A binder for this site on bacterial ribosome-binding factor A faced a problem of mixed chemistry. A helical face set nonpolar side chains among acidic and basic ones, and a neighbouring loop and strand offered backbone groups for hydrogen bonding. Greasy surface had to be covered without stranding a charge or a polar group. All structures and outcomes here were computational predictions, assessed where the proteins meet, and none was measured.

The target sequence: MNQRNHRLSELIYREIGSIILTEMRDPRFKDLTITGVKLNDDLSYAKVYFTIPDHTKIKETAKALNHAQGFFRSKIGERIDIKYIPQIKFYFDESQQNADKIEQIFREIHSEKLNS

The starting nanobody: EVQLQASGGGFVQPGGSLRLSCAASGYTSRIIAIGWFRQAPGKEREFVSAIVLSSGDTTYYADSVKGRFTISRDNSKNTVYLQMNSLRAEDTATYYCAPTNRVGNIRKASAYSYWGQGTQVTVSS

Backbone model:
Amino acid sequence: MNQRNHRLSELIYREIGSIILTEMRDPRFKDLTITGVKLNDDLSYAKVYFTIPDHTKIKETAKALNHAQGFFRSKIGERIDIKYIPQIKFYFDESQQNADKIEQIFREIHSEKLNS
Amino acid sequence: EVQLQASGGGFVQPGGSLRLSCAASGYTSRIIAIGWFRQAPGKEREFVSAIVLSSGDTTYYADSVKGRFTISRDNSKNTVYLQMNSLRAEDTATYYCAPTNRVGNIRKASAYSYWGQGTQVTVSS
């Protein structure tokens, strides 16, 4: 884990959130949360993770966000002083769903052994 | 976990001024915006102002405070300020600051979390 990668991911996180909030009026983004940004080692590619409350809209929201990739890259180039703007792709953040499933399994095990 | 501490409240005469401060304690990388809300007894929290923490520092104001209040931040201290001028009796409330990482509805209290303690502003002749 290097400091340059971490710093750039934090800058991209903040600017992506700002761009959606201040410059986009798509109703599909109304309840969107950006949960993280992960860059590859050579800083050429950024995975941007998001969540929304209505899971029936995940596919269309991801499609809309990714369709706007060029707009995001253009705005990031205006806002962050970097020579090469990474490619950007949006993914639904499945970490909360996975954590809930794991927690449910632990609760089932504990309910057989302990009163809590 | 981020905690935002609001301070700077007090008693002031109508027409007077106060400057509120909102200081972050802890890690702040997951914050997209900081908002000021106020709550008078018996009322819901009401949006006052917000600042988007980006290279542009875009600002938003409730219509009732526009032209009288100014939100700003100190780049060196991770502190957000609310300068309140031309205060009126109806500005009397407890003022709260809170962070959000949601990209929609910046003006709604439901978009914010980690509410700290507020600071009391009382405007009375």

Numbering runs sequentially along each chain and follows no antibody scheme. Each candidate was made from, and compared with, the reference, meaning the best design up to that point.

## Candidate 1: position 102

As I read it, R to K at position 102 was a non-event for predicted binding. In the binder's CDR3, R102 had only grazed the target's L21, D31, L32 and T33, while lysine rested against T33. The swap kept a long, positive side chain, which probably explained the tie. The starting design remained the reference.

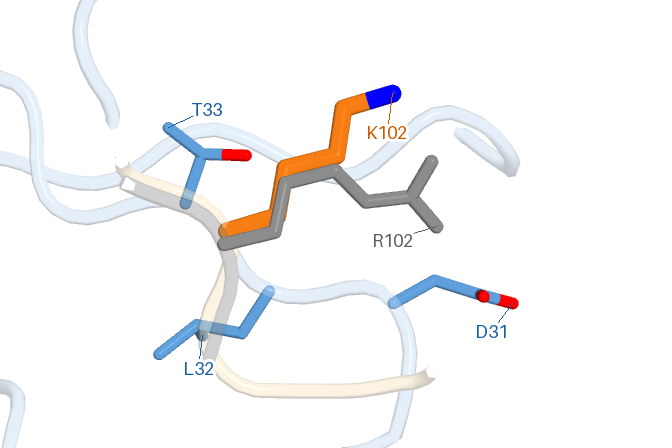
R to K at binder position 102 beside the target's D31, L32 and T33, with the old side chain gray, the new one orange and target residues blue. The close-ups each come from a single predicted structure, whose polar contacts are dashed; the description keeps to bonds found in a majority of the models.

## Candidate 2: positions 27, 53 and 105

Y to W at position 27, L to Q at position 53 and N to F at position 105, versus the reference: the predicted advantage went to the reference. Binder Y27 had hydrogen-bonded to target E10, binder L53 had lain against target R14, and binder N105 had skimmed target K30 and D31. The variant could not be placed reliably, so no single mutation could be blamed.

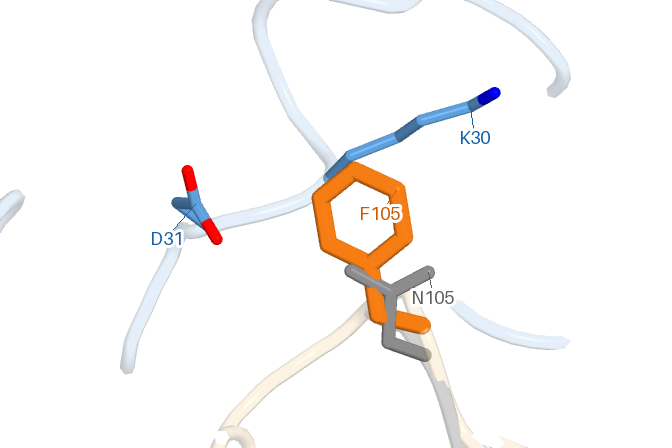
N to F at binder position 105, with the target's K30 and D31.

## Candidate 3: position 104

G to K at position 104 sent predicted affinity sharply down. This CDR3 glycine had sat lightly against the target's L21, F29, K30 and L32, and the lysine variant yielded no trustworthy complex. A positive charge beside target K30 may have been unwelcome. The reference stood.

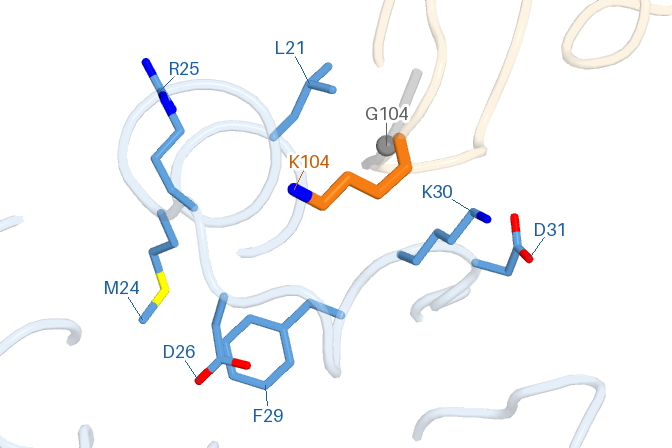
G to K at binder position 104, with the target's L21, M24, R25, D26, F29, K30 and D31.

## Candidate 4: position 27

For the binder carrying Y to N at position 27, association was predicted to be favored over the reference. This CDR1 position gave up its hydrogen bond to target E10 and made no lasting contact, while binder Y60 settled against target L21. The hydrogen bond was evidently dispensable, perhaps because an exposed one must compete with water. This candidate became the reference.

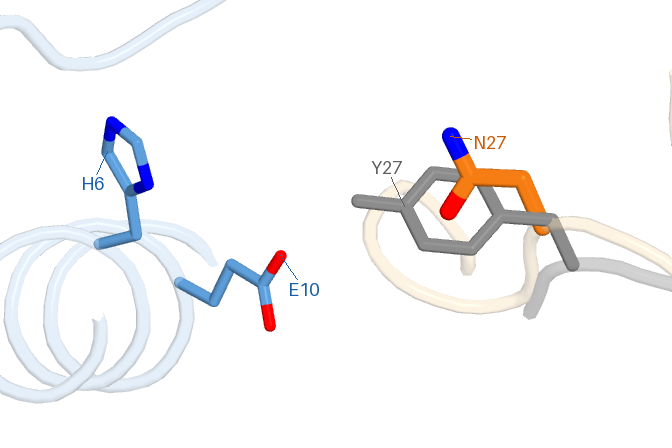
Y to N at binder position 27, with the target's H6 and E10.

## Candidate 5: position 30

To my eye, R to A at position 30 was a predicted loss for binding. Binder R30 had leaned on target Y13 and hydrogen-bonded to the backbone of target T35. Alanine kept only the bond from its own backbone to Y13, suggesting that the arginine's reach mattered. The mutation was dropped.

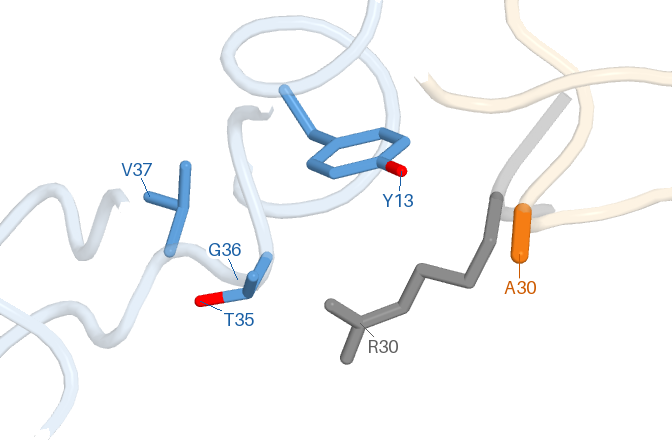
R to A at binder position 30, with the target's Y13, T35, G36 and V37.

## Candidate 6: positions 28, 30 and 103

T to E at position 28, R to L at position 30 and V to Y at position 103, set against the reference: computed binding favored the reference. Binder E28 lacked the backbone bond that threonine had made to target R14, and binder L30 still covered target Y13 but lost the bond to T35.

Binder Y103 left target G17 and spread across I20, M24, R25, F29, K30 and L32, adding hydrogen bonds to the target backbone. Meanwhile the binder's L53, T58 and Y60 lost their packing. A richer contact patch in one place had not ensured a better interface.

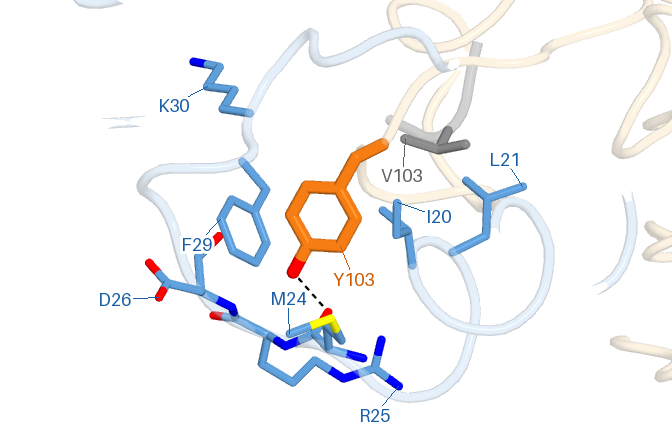
V to Y at binder position 103, with the target's I20, L21, M24, R25, D26, F29 and K30.

## Candidate 7: position 55

S to V at position 55 left predicted affinity flat. Both residues hydrogen-bonded to target E15 through their backbone, so this CDR2 contact apparently did not need the serine hydroxyl. The reference kept serine.

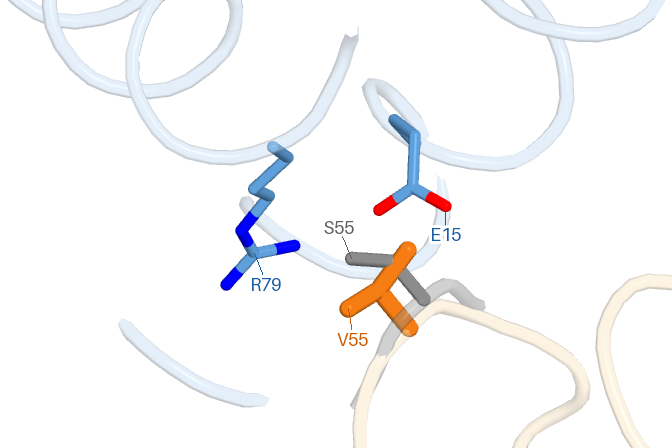
S to V at binder position 55, with the target's E15 and R79.

## Candidate 8: position 104

With G to M at position 104, modelled association was disfavored relative to the reference. Glycine had brushed the target's F29, K30 and L32, whereas methionine lay against K30. That added contact did not explain the setback, and the mutation was discarded.

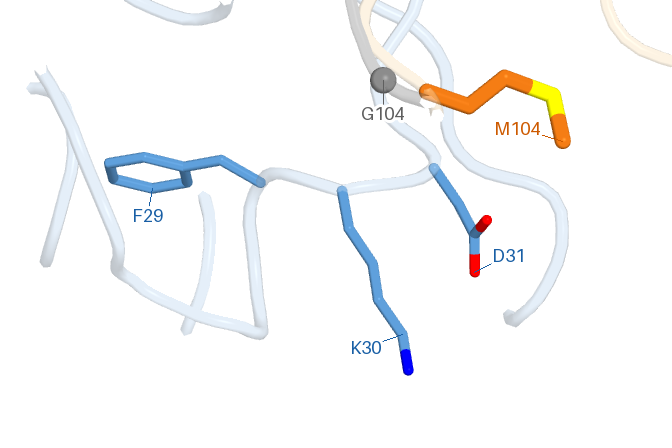
G to M at binder position 104, with the target's F29, K30 and D31.

## Candidate 9: position 29

I read S to L at position 29 as a loss for predicted binding. In CDR1, serine had made glancing contact with the target's E10, Y13 and R14, and leucine pressed on E10. Hydrocarbon has little to offer a carboxylate, but the contacts gave no clear cause. Serine stayed.

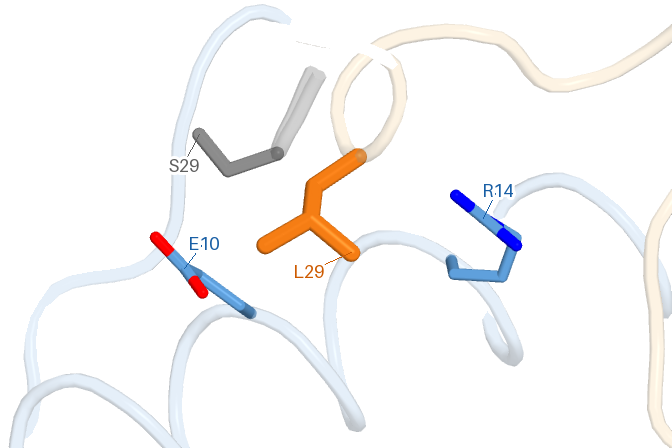
S to L at binder position 29, with the target's E10 and R14.

## Candidate 10: position 32

I to N at position 32 versus the reference: a large predicted advantage to the reference. Binder I32 had covered target Y13 and G17, and the asparagine variant had no dependable binding arrangement. A glycine leaves a shallow hollow on a helix, and a polar amide was probably a poor filler for it.

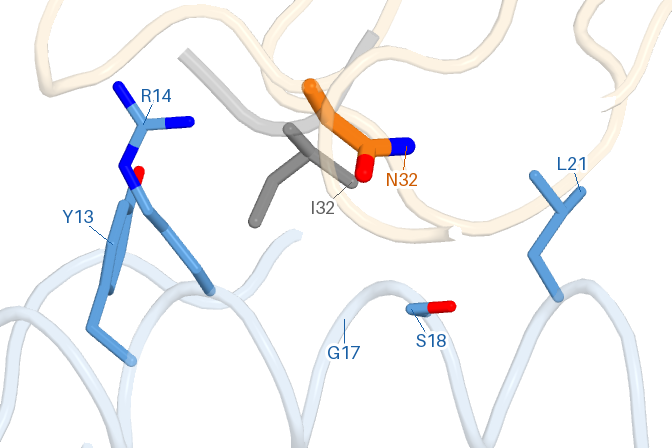
I to N at binder position 32, with the target's Y13, R14, G17, S18 and L21.

## Candidate 11: positions 52, 102 and 105

V to A at position 52, R to K at position 102 and N to H at position 105 together lowered predicted affinity steeply, and were not kept. Binder V52 had spanned the target's S18, L21 and T22, but alanine hardly reached L21. Binder K102 stayed peripheral, and H105 kept a hydrogen bond to target D31 while trading one to the K30 backbone for packing. Binder L53 also left target R14.

The lysine swap had been neutral earlier, making lost cover at position 52 a plausible, though unisolated, cause.

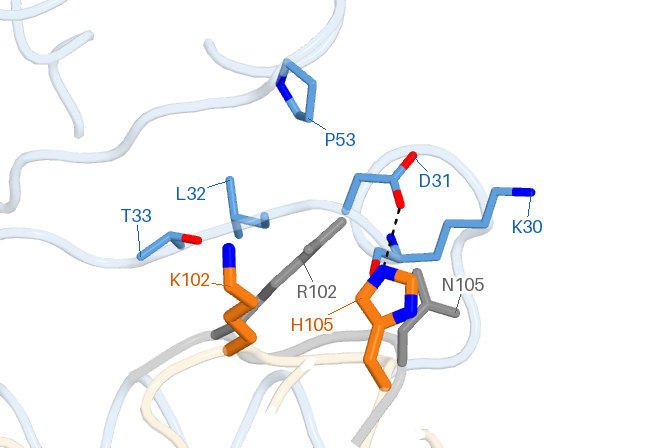
R to K at binder position 102 and N to H at position 105, with the target's K30, D31, L32, T33 and P53.

## Candidate 12: position 32

For the binder carrying I to L at position 32, predicted association fell short of the reference. Leucine still covered target Y13 and G17, and binder G104 gained a backbone bond to target K30, but binder L53 and Y60 lost their packing. Shape therefore seemed to matter here as well as greasiness. Isoleucine was retained.

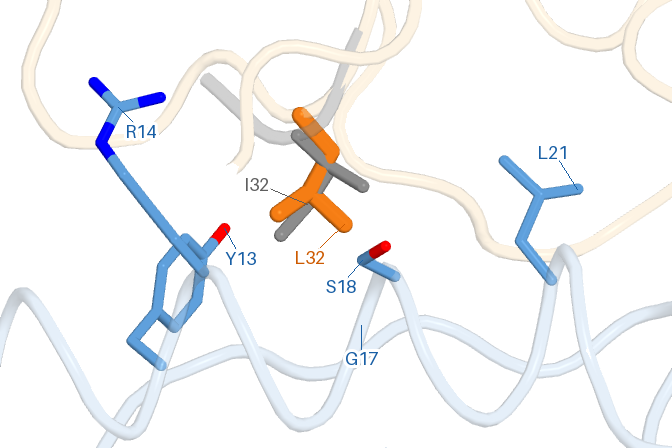
I to L at binder position 32, with the target's Y13, R14, G17, S18 and L21.

## Candidate 13: position 103

As I see it, V to M at position 103 was a predicted gain for binding. Methionine preserved valine's packing on the target's G17, I20 and L32 and its backbone pairing with L32, and also reached L21. A longer, flexible nonpolar chain probably filled this patch better.

Binder N101 gained a hydrogen bond to target Y13, although the binder's L53, S54 and Y60 lost contacts. This candidate became the reference.

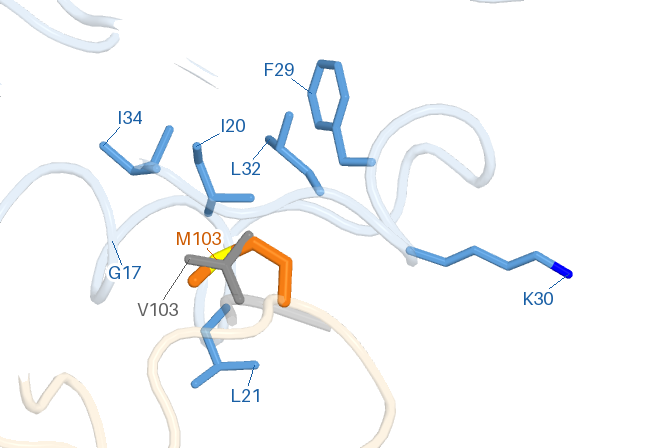
V to M at binder position 103, with the target's G17, I20, L21, F29, K30, L32 and I34.

## Candidate 14: positions 52, 54 and 104

V to Q at position 52, S to N at position 54 and G to W at position 104, against the reference: predicted binding favored the reference by far. Binder V52 had covered the target's S18, L21 and T22, while binder S54 and G104 had made only faint contact. No credible complex emerged. Polarity at 52 or bulk at 104 could have been responsible, but the mutations were not separated.

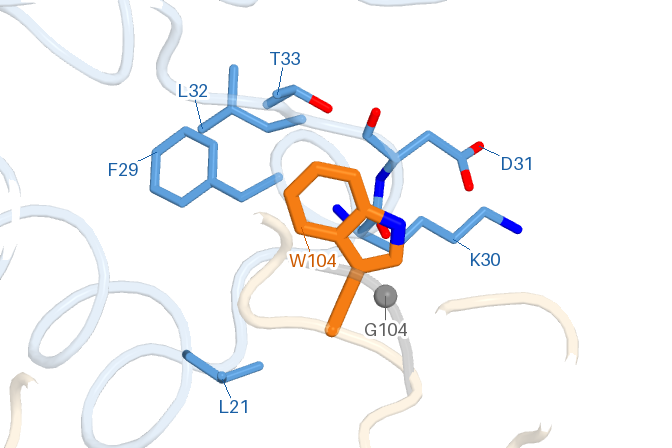
G to W at binder position 104, laid onto the earlier design's pose, with the target's L21, F29, K30, D31, L32 and T33.

## Candidate 15: position 29

S to F at position 29 held predicted affinity about level. Both side chains lay against target E10 in this background, and binder L53 regained target R14. The contacts did not reveal why phenylalanine was tolerated when leucine had not been. The reference was unchanged.

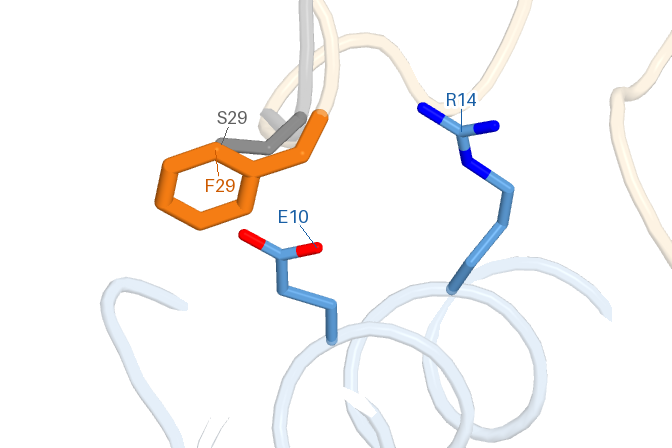
S to F at binder position 29, with the target's E10 and R14.

## Candidate 16: position 54

With S to G at position 54, computed association was favored over the reference. Serine had skimmed the target's E15 and S18, and glycine skimmed R14 and E15, while neighbouring binder L53 returned to target R14. Glycine's backbone freedom may have let CDR2 settle more comfortably. The mutation was carried forward.

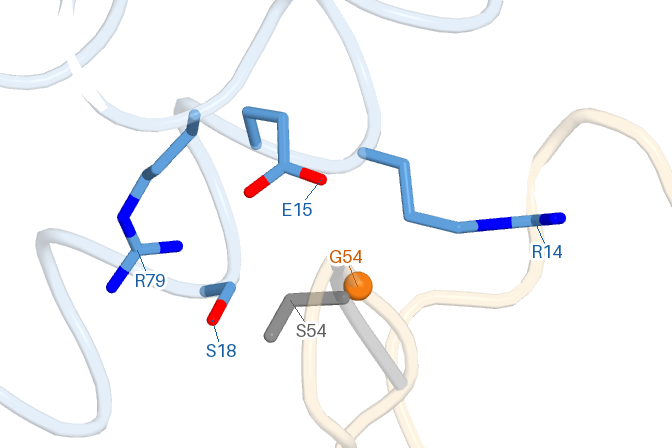
S to G at binder position 54, with the target's R14, E15, S18 and R79.

## Candidate 17: positions 104, 105 and 114

By my reading, G to L at position 104, N to D at position 105 and Y to N at position 114 were jointly a predicted gain. Binder L104 exchanged glycine's backbone bond to target K30 for packing on K30 and D31. Positions 105 and 114 had no persistent target contact before or after.

Binder R102 now formed a salt bridge with target D31, and binder M103 paired with that residue's backbone. CDR3 seemed better seated, though no mutation could claim the credit alone. All three entered the reference.

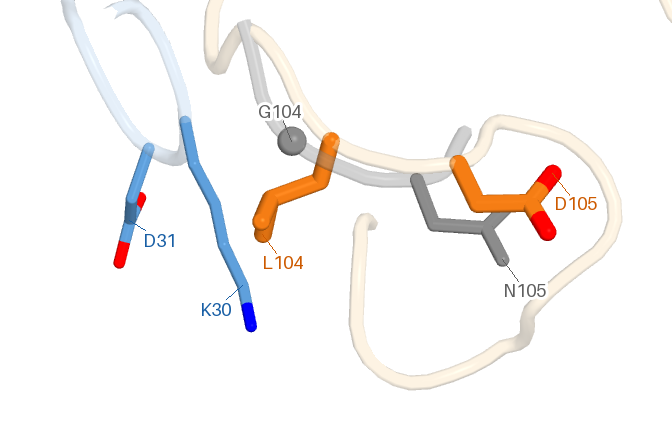
G to L at binder position 104 and N to D at position 105, with the target's K30 and D31.

## Candidate 18: position 55

S to H at position 55 versus the reference: the predicted advantage lay heavily with the reference. Binder S55 had bonded to target E15 through its backbone and nestled against target R79. The histidine variant could not be positioned with confidence. Since valine had been tolerated earlier, the larger ring may have crowded this spot.

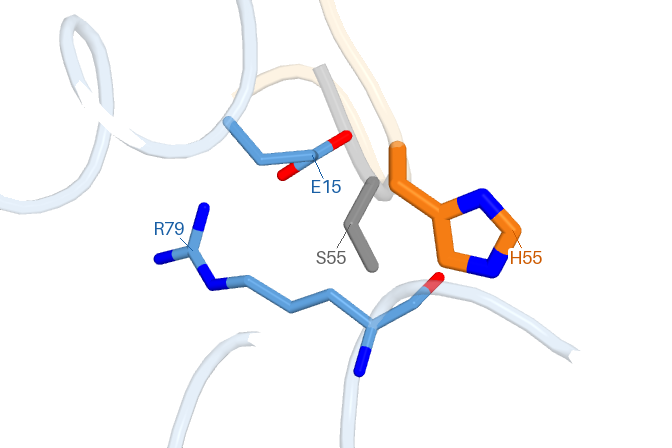
S to H at binder position 55, laid onto the earlier design's pose, with the target's E15 and R79.

## What the target asked of a binder

Candidate 17 was the best overall, carrying N27, G54, M103, L104, D105 and N114. It was predicted to bind far better than the starting design, with a confidently modelled interface.

Its sequence: EVQLQASGGGFVQPGGSLRLSCAASGNTSRIIAIGWFRQAPGKEREFVSAIVLGSGDTTYYADSVKGRFTISRDNSKNTVYLQMNSLRAEDTATYYCAPTNRMLDIRKASAYSNWGQGTQVTVSS

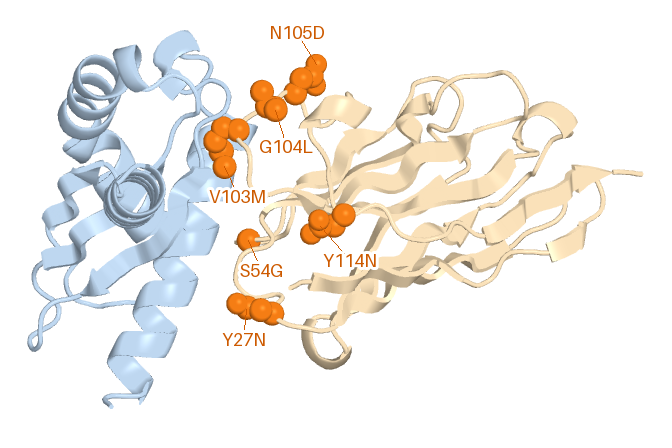
The whole final complex, with the target pale blue, the binder pale orange and side chains that differ from the start as orange spheres.

The predictions favored well-fitted nonpolar cover for the target helix: binder I32 on Y13 and G17, V52 on S18, L21 and T22, and M103 on G17, I20, L21 and L32, with binder I106 also covering L21. They favored a long arginine at binder position 30 against target Y13, glycine at 54 and a small residue at 55.

Backbone hydrogen bonds held CDR1 to target Y13 and R14, CDR2 to E15, and CDR3 to D31 and L32. Binder R102 supplied a positive partner for target D31, while leucine at 104 was supported only together with D105 and N114.

The predictions argued against asparagine or even leucine at binder position 32, alanine at 30, leucine at 29, histidine at 55, and lysine or methionine alone at 104. Combinations that shrank position 52 or made it polar also fared badly.